Notebook: a 91-residue minibinder against a bacterial histone family protein DNA-binding protein

Target, histone family protein DNA-binding protein from Bacteria: MTKTELVSYVAQQADITKAKAEKCVNAVFSALAESLKKKERTTIPGFGTFTVSTRKARTGRNPKTGQEIKIPARTTAVWRPSKELKKLG
Starting minibinder: SSDEVDFSDPEEVSKILNGILKIVDKSQDEKLKAAAGILAALTTKIVVKKGGEKAKKAALEQAKKYLKKAKKKGNKILKIAAKAMIEIVES

Backbone model:
Amino acid sequence: MTKTELVSYVAQQADITKAKAEKCVNAVFSALAESLKKKERTTIPGFGTFTVSTRKARTGRNPKTGQEIKIPARTTAVWRPSKELKKLG
Amino acid sequence: SSDEVDFSDPEEVSKILNGILKIVDKSQDEKLKAAAGILAALTTKIVVKKGGEKAKKAALEQAKKYLKKAKKKGNKILKIAAKAMIEIVES
Repeated sequence: MTKTELVSYVAQQADITKAKAEKCVNAVFSALAESLKKKERTTIPGFGTFTVSTRKARTGRNPKTGQEIKIPARTTAVWRPSKELKKLG
Repeated sequence: SSDEVDFSDPEEVSKILNGILKIVDKSQDEKLKAAAGILAALTTKIVVKKGGEKAKKAALEQAKKYLKKAKKKGNKILKIAAKAMIEIVES
């Protein structure tokens, strides 16, 4: 399931535009990302815990031009499901 | 702009949370239900952080409404989502 699919379902069920539903979904995950950048775990009762995974900055080459480039550090939220959710499968 | 969500507006909070929780209530796709449940809980966290007492009350009312539906239908993911929202508001 993609973000676009989730946005479409929210728009349909809440009777709002896709643009507004997308703003809602983006605001939610941006707020989560900002919280996790502080290395704080975000726990959602019964669903699990969101943590931070960080890839270090590095130097690489653009495969199309051969020029040296800086690849910035990346931070990704990682969801670890609760036992309750795993049992529902 | 007009596309921005006002998490301090109780009517907007009620409308959005009701729509998200309807996905959890009515879908047969377990992955979609889980994603929507997480979205409802995270939206509630924003409402608690940025909203006022009226918006928090609106989120709590939606959570209690759907908790009753979840218990009646035996919808486990909806029950988890509704309980998470209540805990978030009351924390």

All structures and binding effects recorded here were computed; none was measured.

1. Introducing A34I was predicted to raise binding to the target. Position 34 lay in the binder's helix 2, where A34 had only grazed target F47. I34 sat firmly against F47 and also reached target L85, while binder I77, on helix 4, gave up its own contact with F47. The likely reason was size: isoleucine offered more greasy surface than alanine to a hydrophobic patch. A34I was the only mutation, so the predicted gain belonged to it, and this mutant became the current lead.

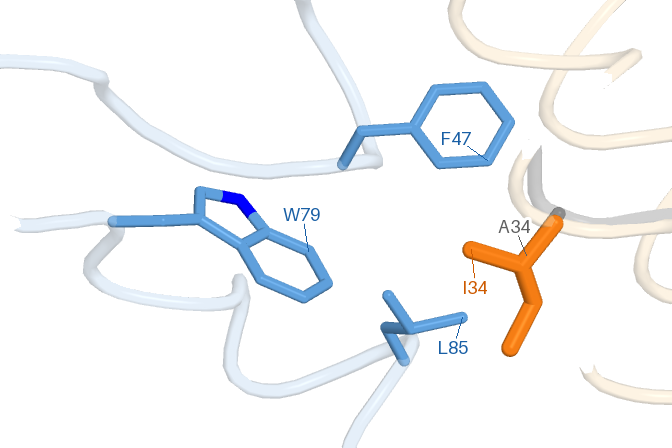
Close-up of A34I with target F47, W79 and L85; the old side chain is gray, the new one orange and the target's residues blue. Each close-up shows one of several predicted models, with close polar atoms joined by dashes; a bond that most other predictions lack is treated as absent in the text.

2. Against the current lead, the K76P/A84V mutant was predicted to lose on affinity. Both positions were on the binder's helix 4. P76 still met target L88, as K76 had, and V84 still met target P45, as A84 had. The losses were elsewhere: I34 no longer touched F47, K45 dropped a hydrogen bond to the backbone of target T43, and E87 came away from P45. Valine's branched bulk at 84 may have disturbed the fit, but the two mutations were not separated. The lead stayed as it was.

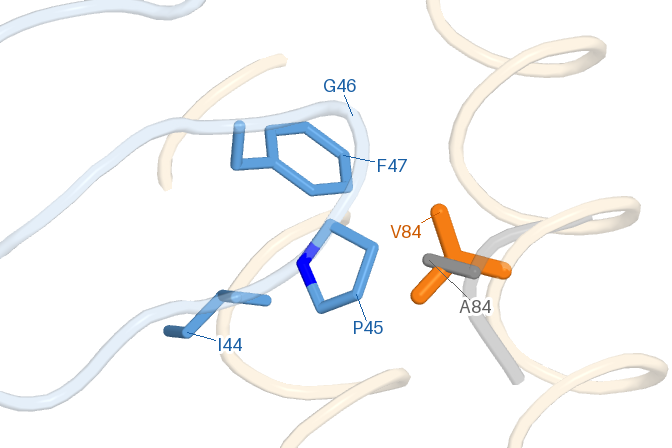
Close-up of A84V with target I44, P45, G46 and F47.

3. The predicted effect of I38M/A84S on binding was favorable. I38, on helix 2, had rested against target F47, F50 and W79; M38 kept all of these and added I44. On helix 4, S84 stayed against P45, as A84 had, and its side chain gained a hydrogen bond to the P45 backbone. Nearby, binder V5 picked up target K23 and I46 picked up A27. A plausible reason was that serine added a polar link without much bulk, though the mutant could not show how the credit divided. It became the current lead.

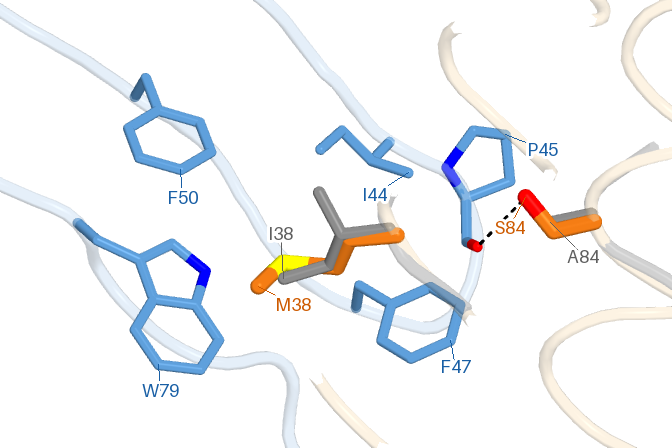
Close-up of I38M and A84S with target I44, P45, F47, F50 and W79.

4. The modelled complex suggested that I34W/I88W, versus the current lead, greatly loosened binding to the target. W34, on helix 2, kept the F47 and L85 contacts of I34 and added L88. W88, near the end of helix 4, kept I88's contact with P45 and added I44. Only K45's hydrogen bond to the T43 backbone disappeared. More contact therefore did not mean a better prediction; two large, rigid indoles may have been too bulky for this surface. Neither mutation was tested alone, and the lead was kept.

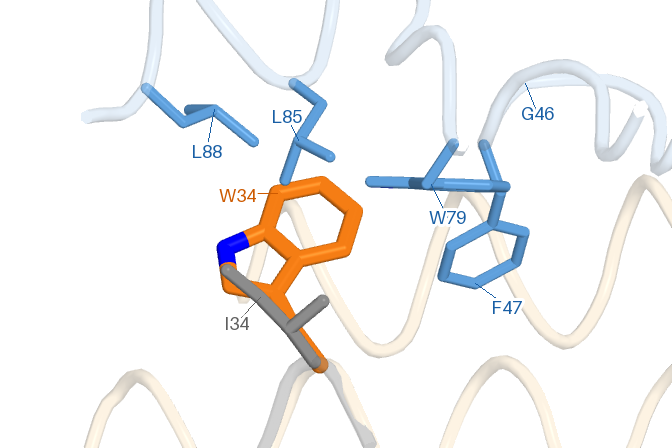
Close-up of I34W with target G46, F47, W79, L85 and L88.

5. Computed binding strength for the I34V/A81Q mutant seemed far lower than for the current lead. V34 still met F47 and L85, the same target residues as I34. On helix 4, Q81 still met F47, as A81 had. Elsewhere, binder I46 merely exchanged target A27 for A31. The contact pattern could not account for so large a drop. One possibility was the polar amide of glutamine set against the aromatic F47, but the slightly smaller valine had changed at the same time. The lead was unchanged.

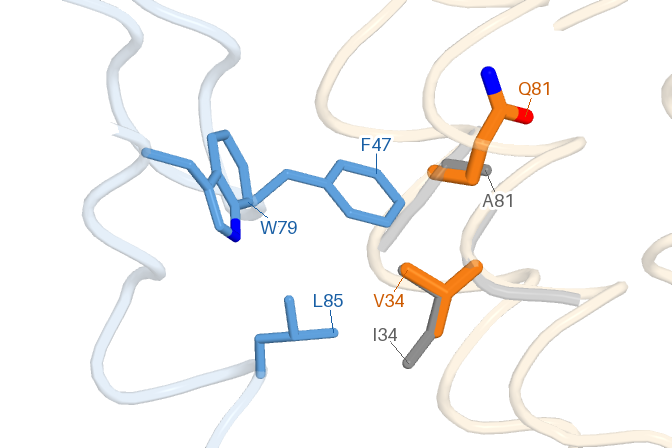
Close-up of I34V and A81Q with target F47, W79 and L85.

6. Under the G19A/M38F/L39E/I46M mutant, interaction with the target was expected to be strongly disfavoured. In the lead, G19 on helix 1 grazed target Q13 and A14. On helix 2, M38 covered I44, F47, F50 and W79; L39 sat among L6, V25 and V28; and I46 met A27 and V28. The model did not place the mutant reliably, so no new contacts could be read. A charged glutamate facing L39's greasy surroundings was a likely problem, but four mutations came together and none could be singled out. The lead stood.

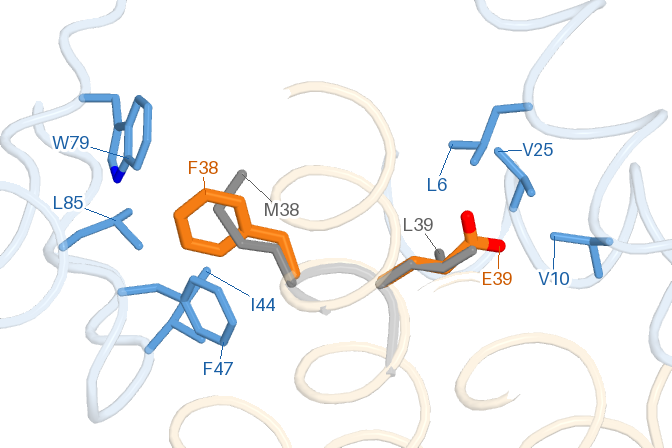
Close-up of M38F and L39E, the variant laid onto the earlier design's pose, with target L6, V10, V25, I44, F47, W79 and L85.

7. Introducing K22R/L42I/I80F/E87Q was predicted to lower binding to the target by a wide margin. On helix 1, R22 hydrogen-bonded to target Q13, which K22 had touched. On helix 2, I42 kept L42's contacts with V28 and I44 and added L32. On helix 4, F80 kept I80's contacts with G46, F47 and E84 and added L85, while Q87 remained against P45. The modelled contacts were kept or extended, so they did not explain the result, and the mutant gave no way to assign blame among the four. The lead was retained.

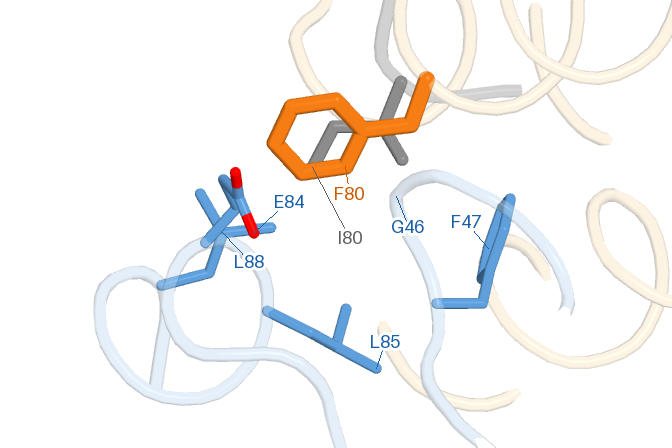
Close-up of I80F with target G46, F47, E84, L85 and L88.

8. Against the current lead, the S2P/V5P/K15I/Q28K mutant was predicted to win on affinity. In the binder's leading loop, P2 grazed target K20 much as S2 had, and P5 kept V5's contacts with K23 and C24. On helix 1, I15 kept only A14, giving up K15's contacts with D15 and I16 and its hydrogen bond to the D15 backbone. Loop residue 28 had no steady contact before or after, while binder I16 gained C24. Proline's restricted backbone may have steadied the loop, though the share of each mutation was unknown. This mutant became the current lead.

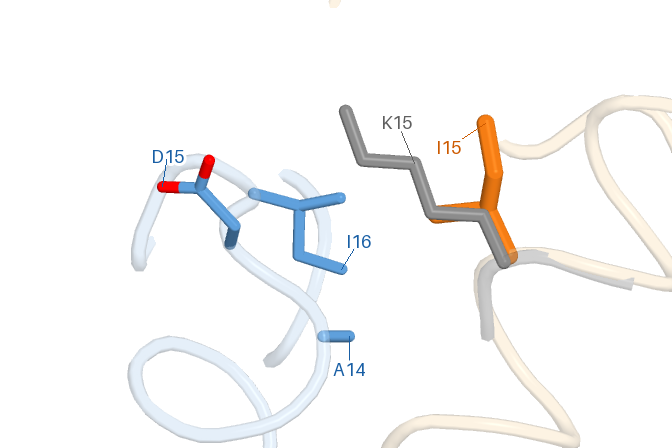
Close-up of K15I with target A14, D15 and I16.

9. The predicted effect of M38F on binding was detrimental. On helix 2, F38 held on to target I44, F47 and F50 but lost M38's contact with W79. Around it, binder A41 gained F47, K45 gained I44 and I46 gained A31, while I34 lost F47 and K45 lost its hydrogen bond to the T43 backbone. The stiff aromatic ring perhaps suited this pocket less well than flexible methionine. With only one mutation present, the predicted loss was due to M38F, and the lead kept M38.

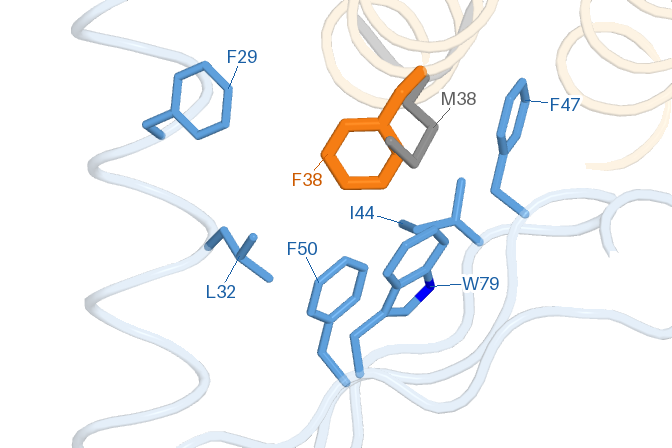
Close-up of M38F with target F29, L32, I44, F47, F50 and W79.

10. The modelled complex suggested that I15L/L39V, versus the current lead, loosened binding to the target. On helix 1, L15 kept I15's contact with target A14 and added I16. On helix 2, V39 only skimmed L6 and V28, where L39 had been well seated against L6, V25 and V28. Valine was probably too short to fill the space leucine had occupied. That made L39V the more likely source of the loss, but the pair was not split. The lead was not replaced.

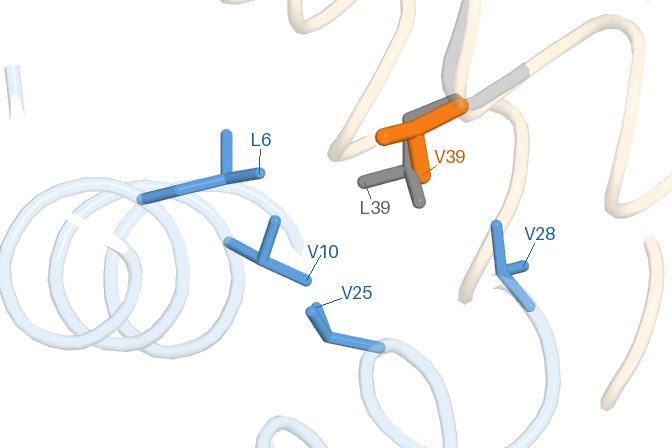
Close-up of L39V with target L6, V10, V25 and V28.

11. Computed binding strength for the G19P/I88V mutant seemed far lower than for the current lead. G19, within helix 1, had lightly touched target Q13 and A14; I88, on helix 4, had rested against P45. No trustworthy placement of the mutant emerged, so its contacts could not be compared. Proline inside a helix commonly disrupts it, which made G19P a reasonable suspect. I88V was present as well, however, and its part stayed unresolved. The lead carried on.

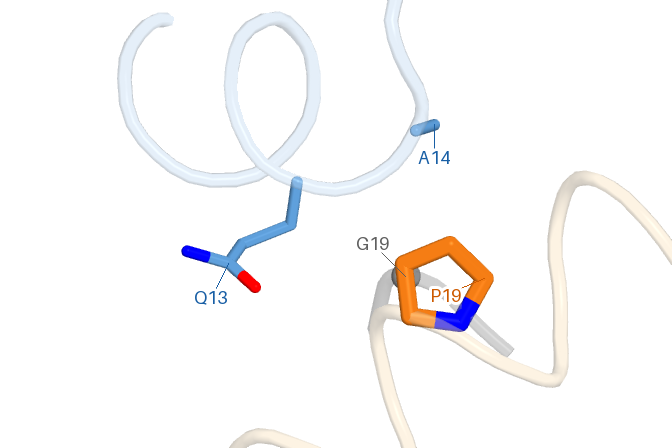
Close-up of G19P with target Q13 and A14.

12. Under the I15Q/M38L mutant, interaction with the target was expected to be roughly unaffected. On helix 1, Q15 exchanged I15's contact with A14 for side-chain hydrogen bonds to the backbones of A14 and D15, plus contact with I16. On helix 2, L38 kept I44, F47 and F50 but lost W79. As with F38, I34 came off F47 and K45 lost its bond to T43; binder A41 and S84 both gained F47, and K45 gained I44. Q15's new polar contacts may have offset losses around position 38, but the pair could not show this. The lead remained in place.

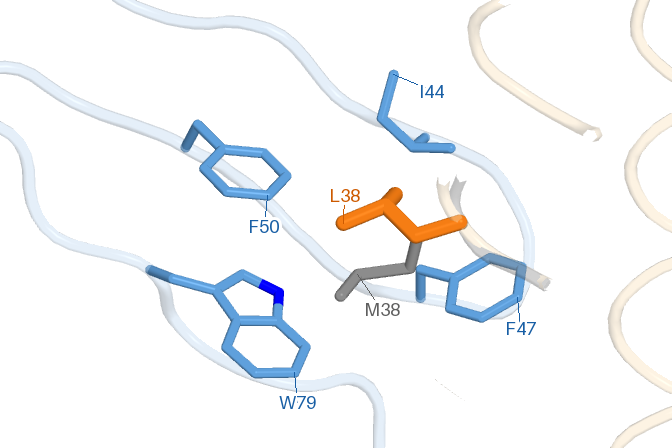
Close-up of M38L with target I44, F47, F50 and W79.

13. Introducing D3N/E87D was predicted to leave binding to the target about the same. In the leading loop, N3 touched target A19 and K23 just as D3 had. On helix 4, D87 stayed against P45, as E87 had. D3 had met K23 without forming a salt bridge, so giving up its negative charge may have cost little. Opposing small effects from the two mutations could not be excluded. The lead was left alone.

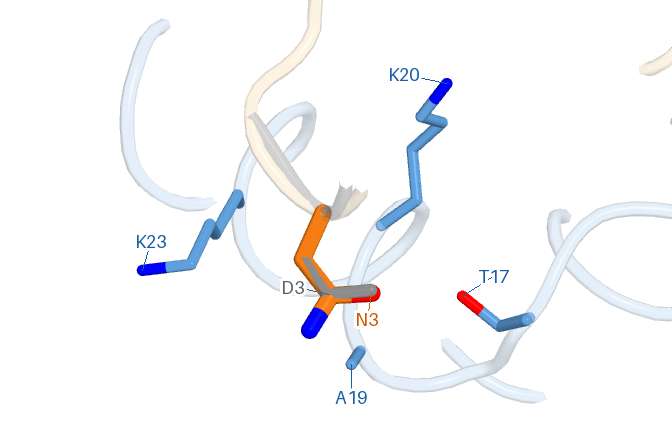
Close-up of D3N with target T17, A19, K20 and K23.

14. Against the current lead, the E4D/S84V mutant was predicted to lose heavily on affinity. In the lead, E4 in the leading loop formed a salt bridge with target K23, and S84 on helix 4 both touched P45 and hydrogen-bonded to its backbone. The mutant had no dependable modelled pose, so the fate of these contacts was unknown. Valine's side chain cannot make serine's hydrogen bond, which offered a partial reason; the shorter acid at position 4 may also have mattered. The lead was carried forward unchanged.

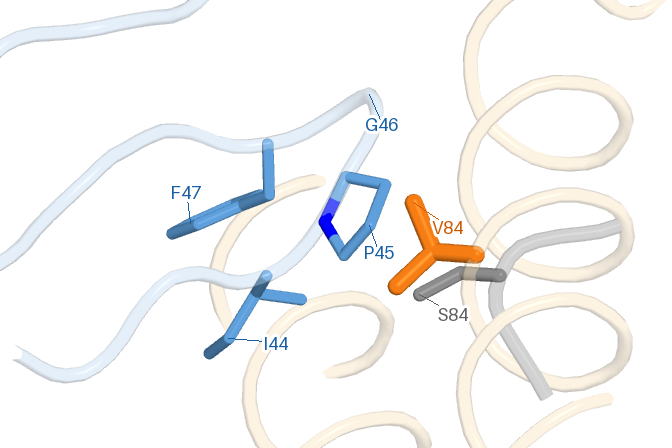
Close-up of S84V with target I44, P45, G46 and F47.

15. The predicted effect of D3W/A81E on binding was strongly detrimental. D3, in the leading loop, had sat beside target A19 and K23, and A81, on helix 4, had lain against F47. Again the model gave no reliable position from which to read new contacts. Glutamate would have brought charge towards the aromatic F47, a probable mismatch, but the bulky W3 arrived in the same mutant and could have been equally to blame. The lead did not change.

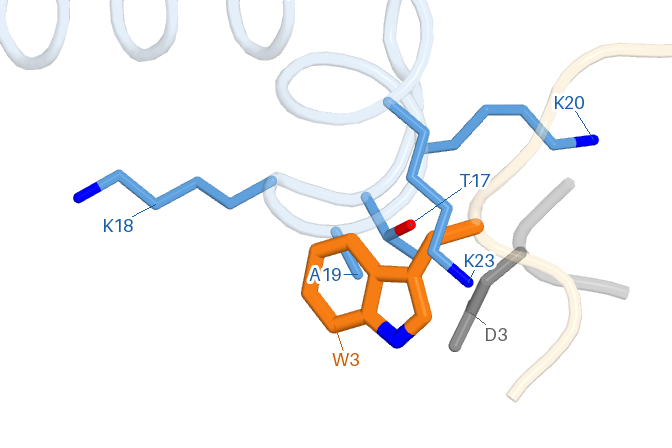
Close-up of D3W, the variant laid onto the earlier design's pose, with target T17, K18, A19, K20 and K23.

16. The modelled complex suggested that P5V/G19S, versus the current lead, greatly loosened binding to the target. In the leading loop, V5 kept target K23 but lost P5's contact with C24. On helix 1, S19 settled against A14, which G19 had barely reached, while I15 lost A14 and K22 lost Q13. The serine side chain may have displaced its neighbours, since glycine had taken up almost no room there. P5V remained a possible contributor. The lead retained P5 and G19.

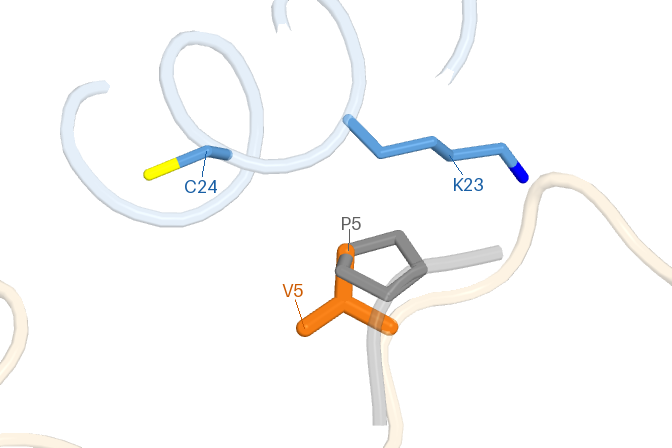
Close-up of P5V with target K23 and C24.

17. Computed binding strength for the E30I mutant seemed about level with the current lead. E30, on helix 2, had brushed target L88, and I30 made no steady contact with the target at all. A residue that touched so little probably had little to lose. As a single mutation, this was a clean sign that position 30 mattered little to the prediction. The lead was not updated.

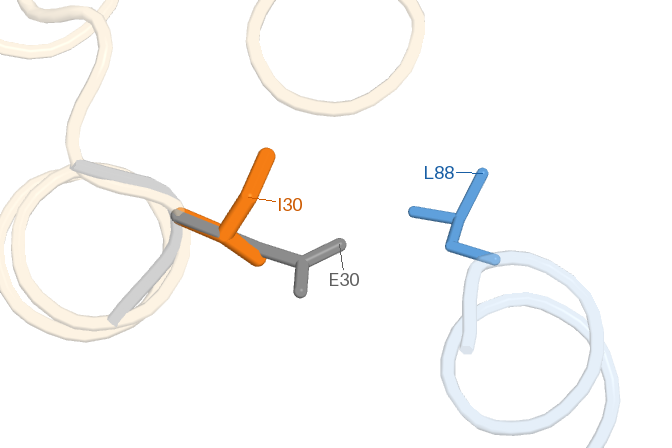
Close-up of E30I with target L88.

The overall best was therefore the mutant from trial 8, which carried A34I, I38M, A84S, S2P, V5P, K15I and Q28K. It was predicted to bind far better than the starting design, and its modelled interface was confident.

Final minibinder: SPDEPDFSDPEEVSIILNGILKIVDKSKDEKLKIAAGMLAALTTKIVVKKGGEKAKKAALEQAKKYLKKAKKKGNKILKIAAKSMIEIVES

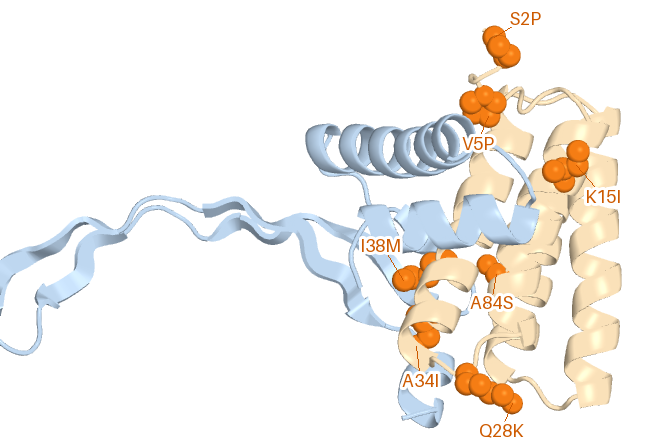
The whole final complex, with the target pale blue, the binder pale orange and the side chains that differ from the start shown as orange spheres.

What this target wanted, as far as the predictions went, was a greasy helix 2 on the binder. Position 34 favored isoleucine over alanine, a clean result; valine and tryptophan appeared only in much weaker predicted mutants, each with a partner mutation. Position 38 favored flexible methionine over phenylalanine, also cleanly, while leucine held level alongside I15Q. Position 39 called for a full-length hydrophobic residue against target L6, V25 and V28: mutants with valine or glutamate there fared worse, though never alone.

On helix 4, the predictions favored a small residue at 84, with serine able to bond to the P45 backbone; both mutants with valine there did worse. Alanine at 81 was the safer choice beside F47, since glutamine and glutamate appeared only in much weaker predicted mutants. Isoleucine at 88 likewise outlasted tryptophan and valine, again in combinations.

On helix 1, G19 was best left alone: alanine, proline and serine all came with large predicted losses, though always with other mutations. Position 15 was more tolerant. In the leading loop, the evidence leaned towards proline at 5 and an acid at 4 facing target K23, while D3N was tolerated beside E87D. The broader lesson was to match size and polarity to each site, because added bulk or extra contacts alone did not secure a better prediction.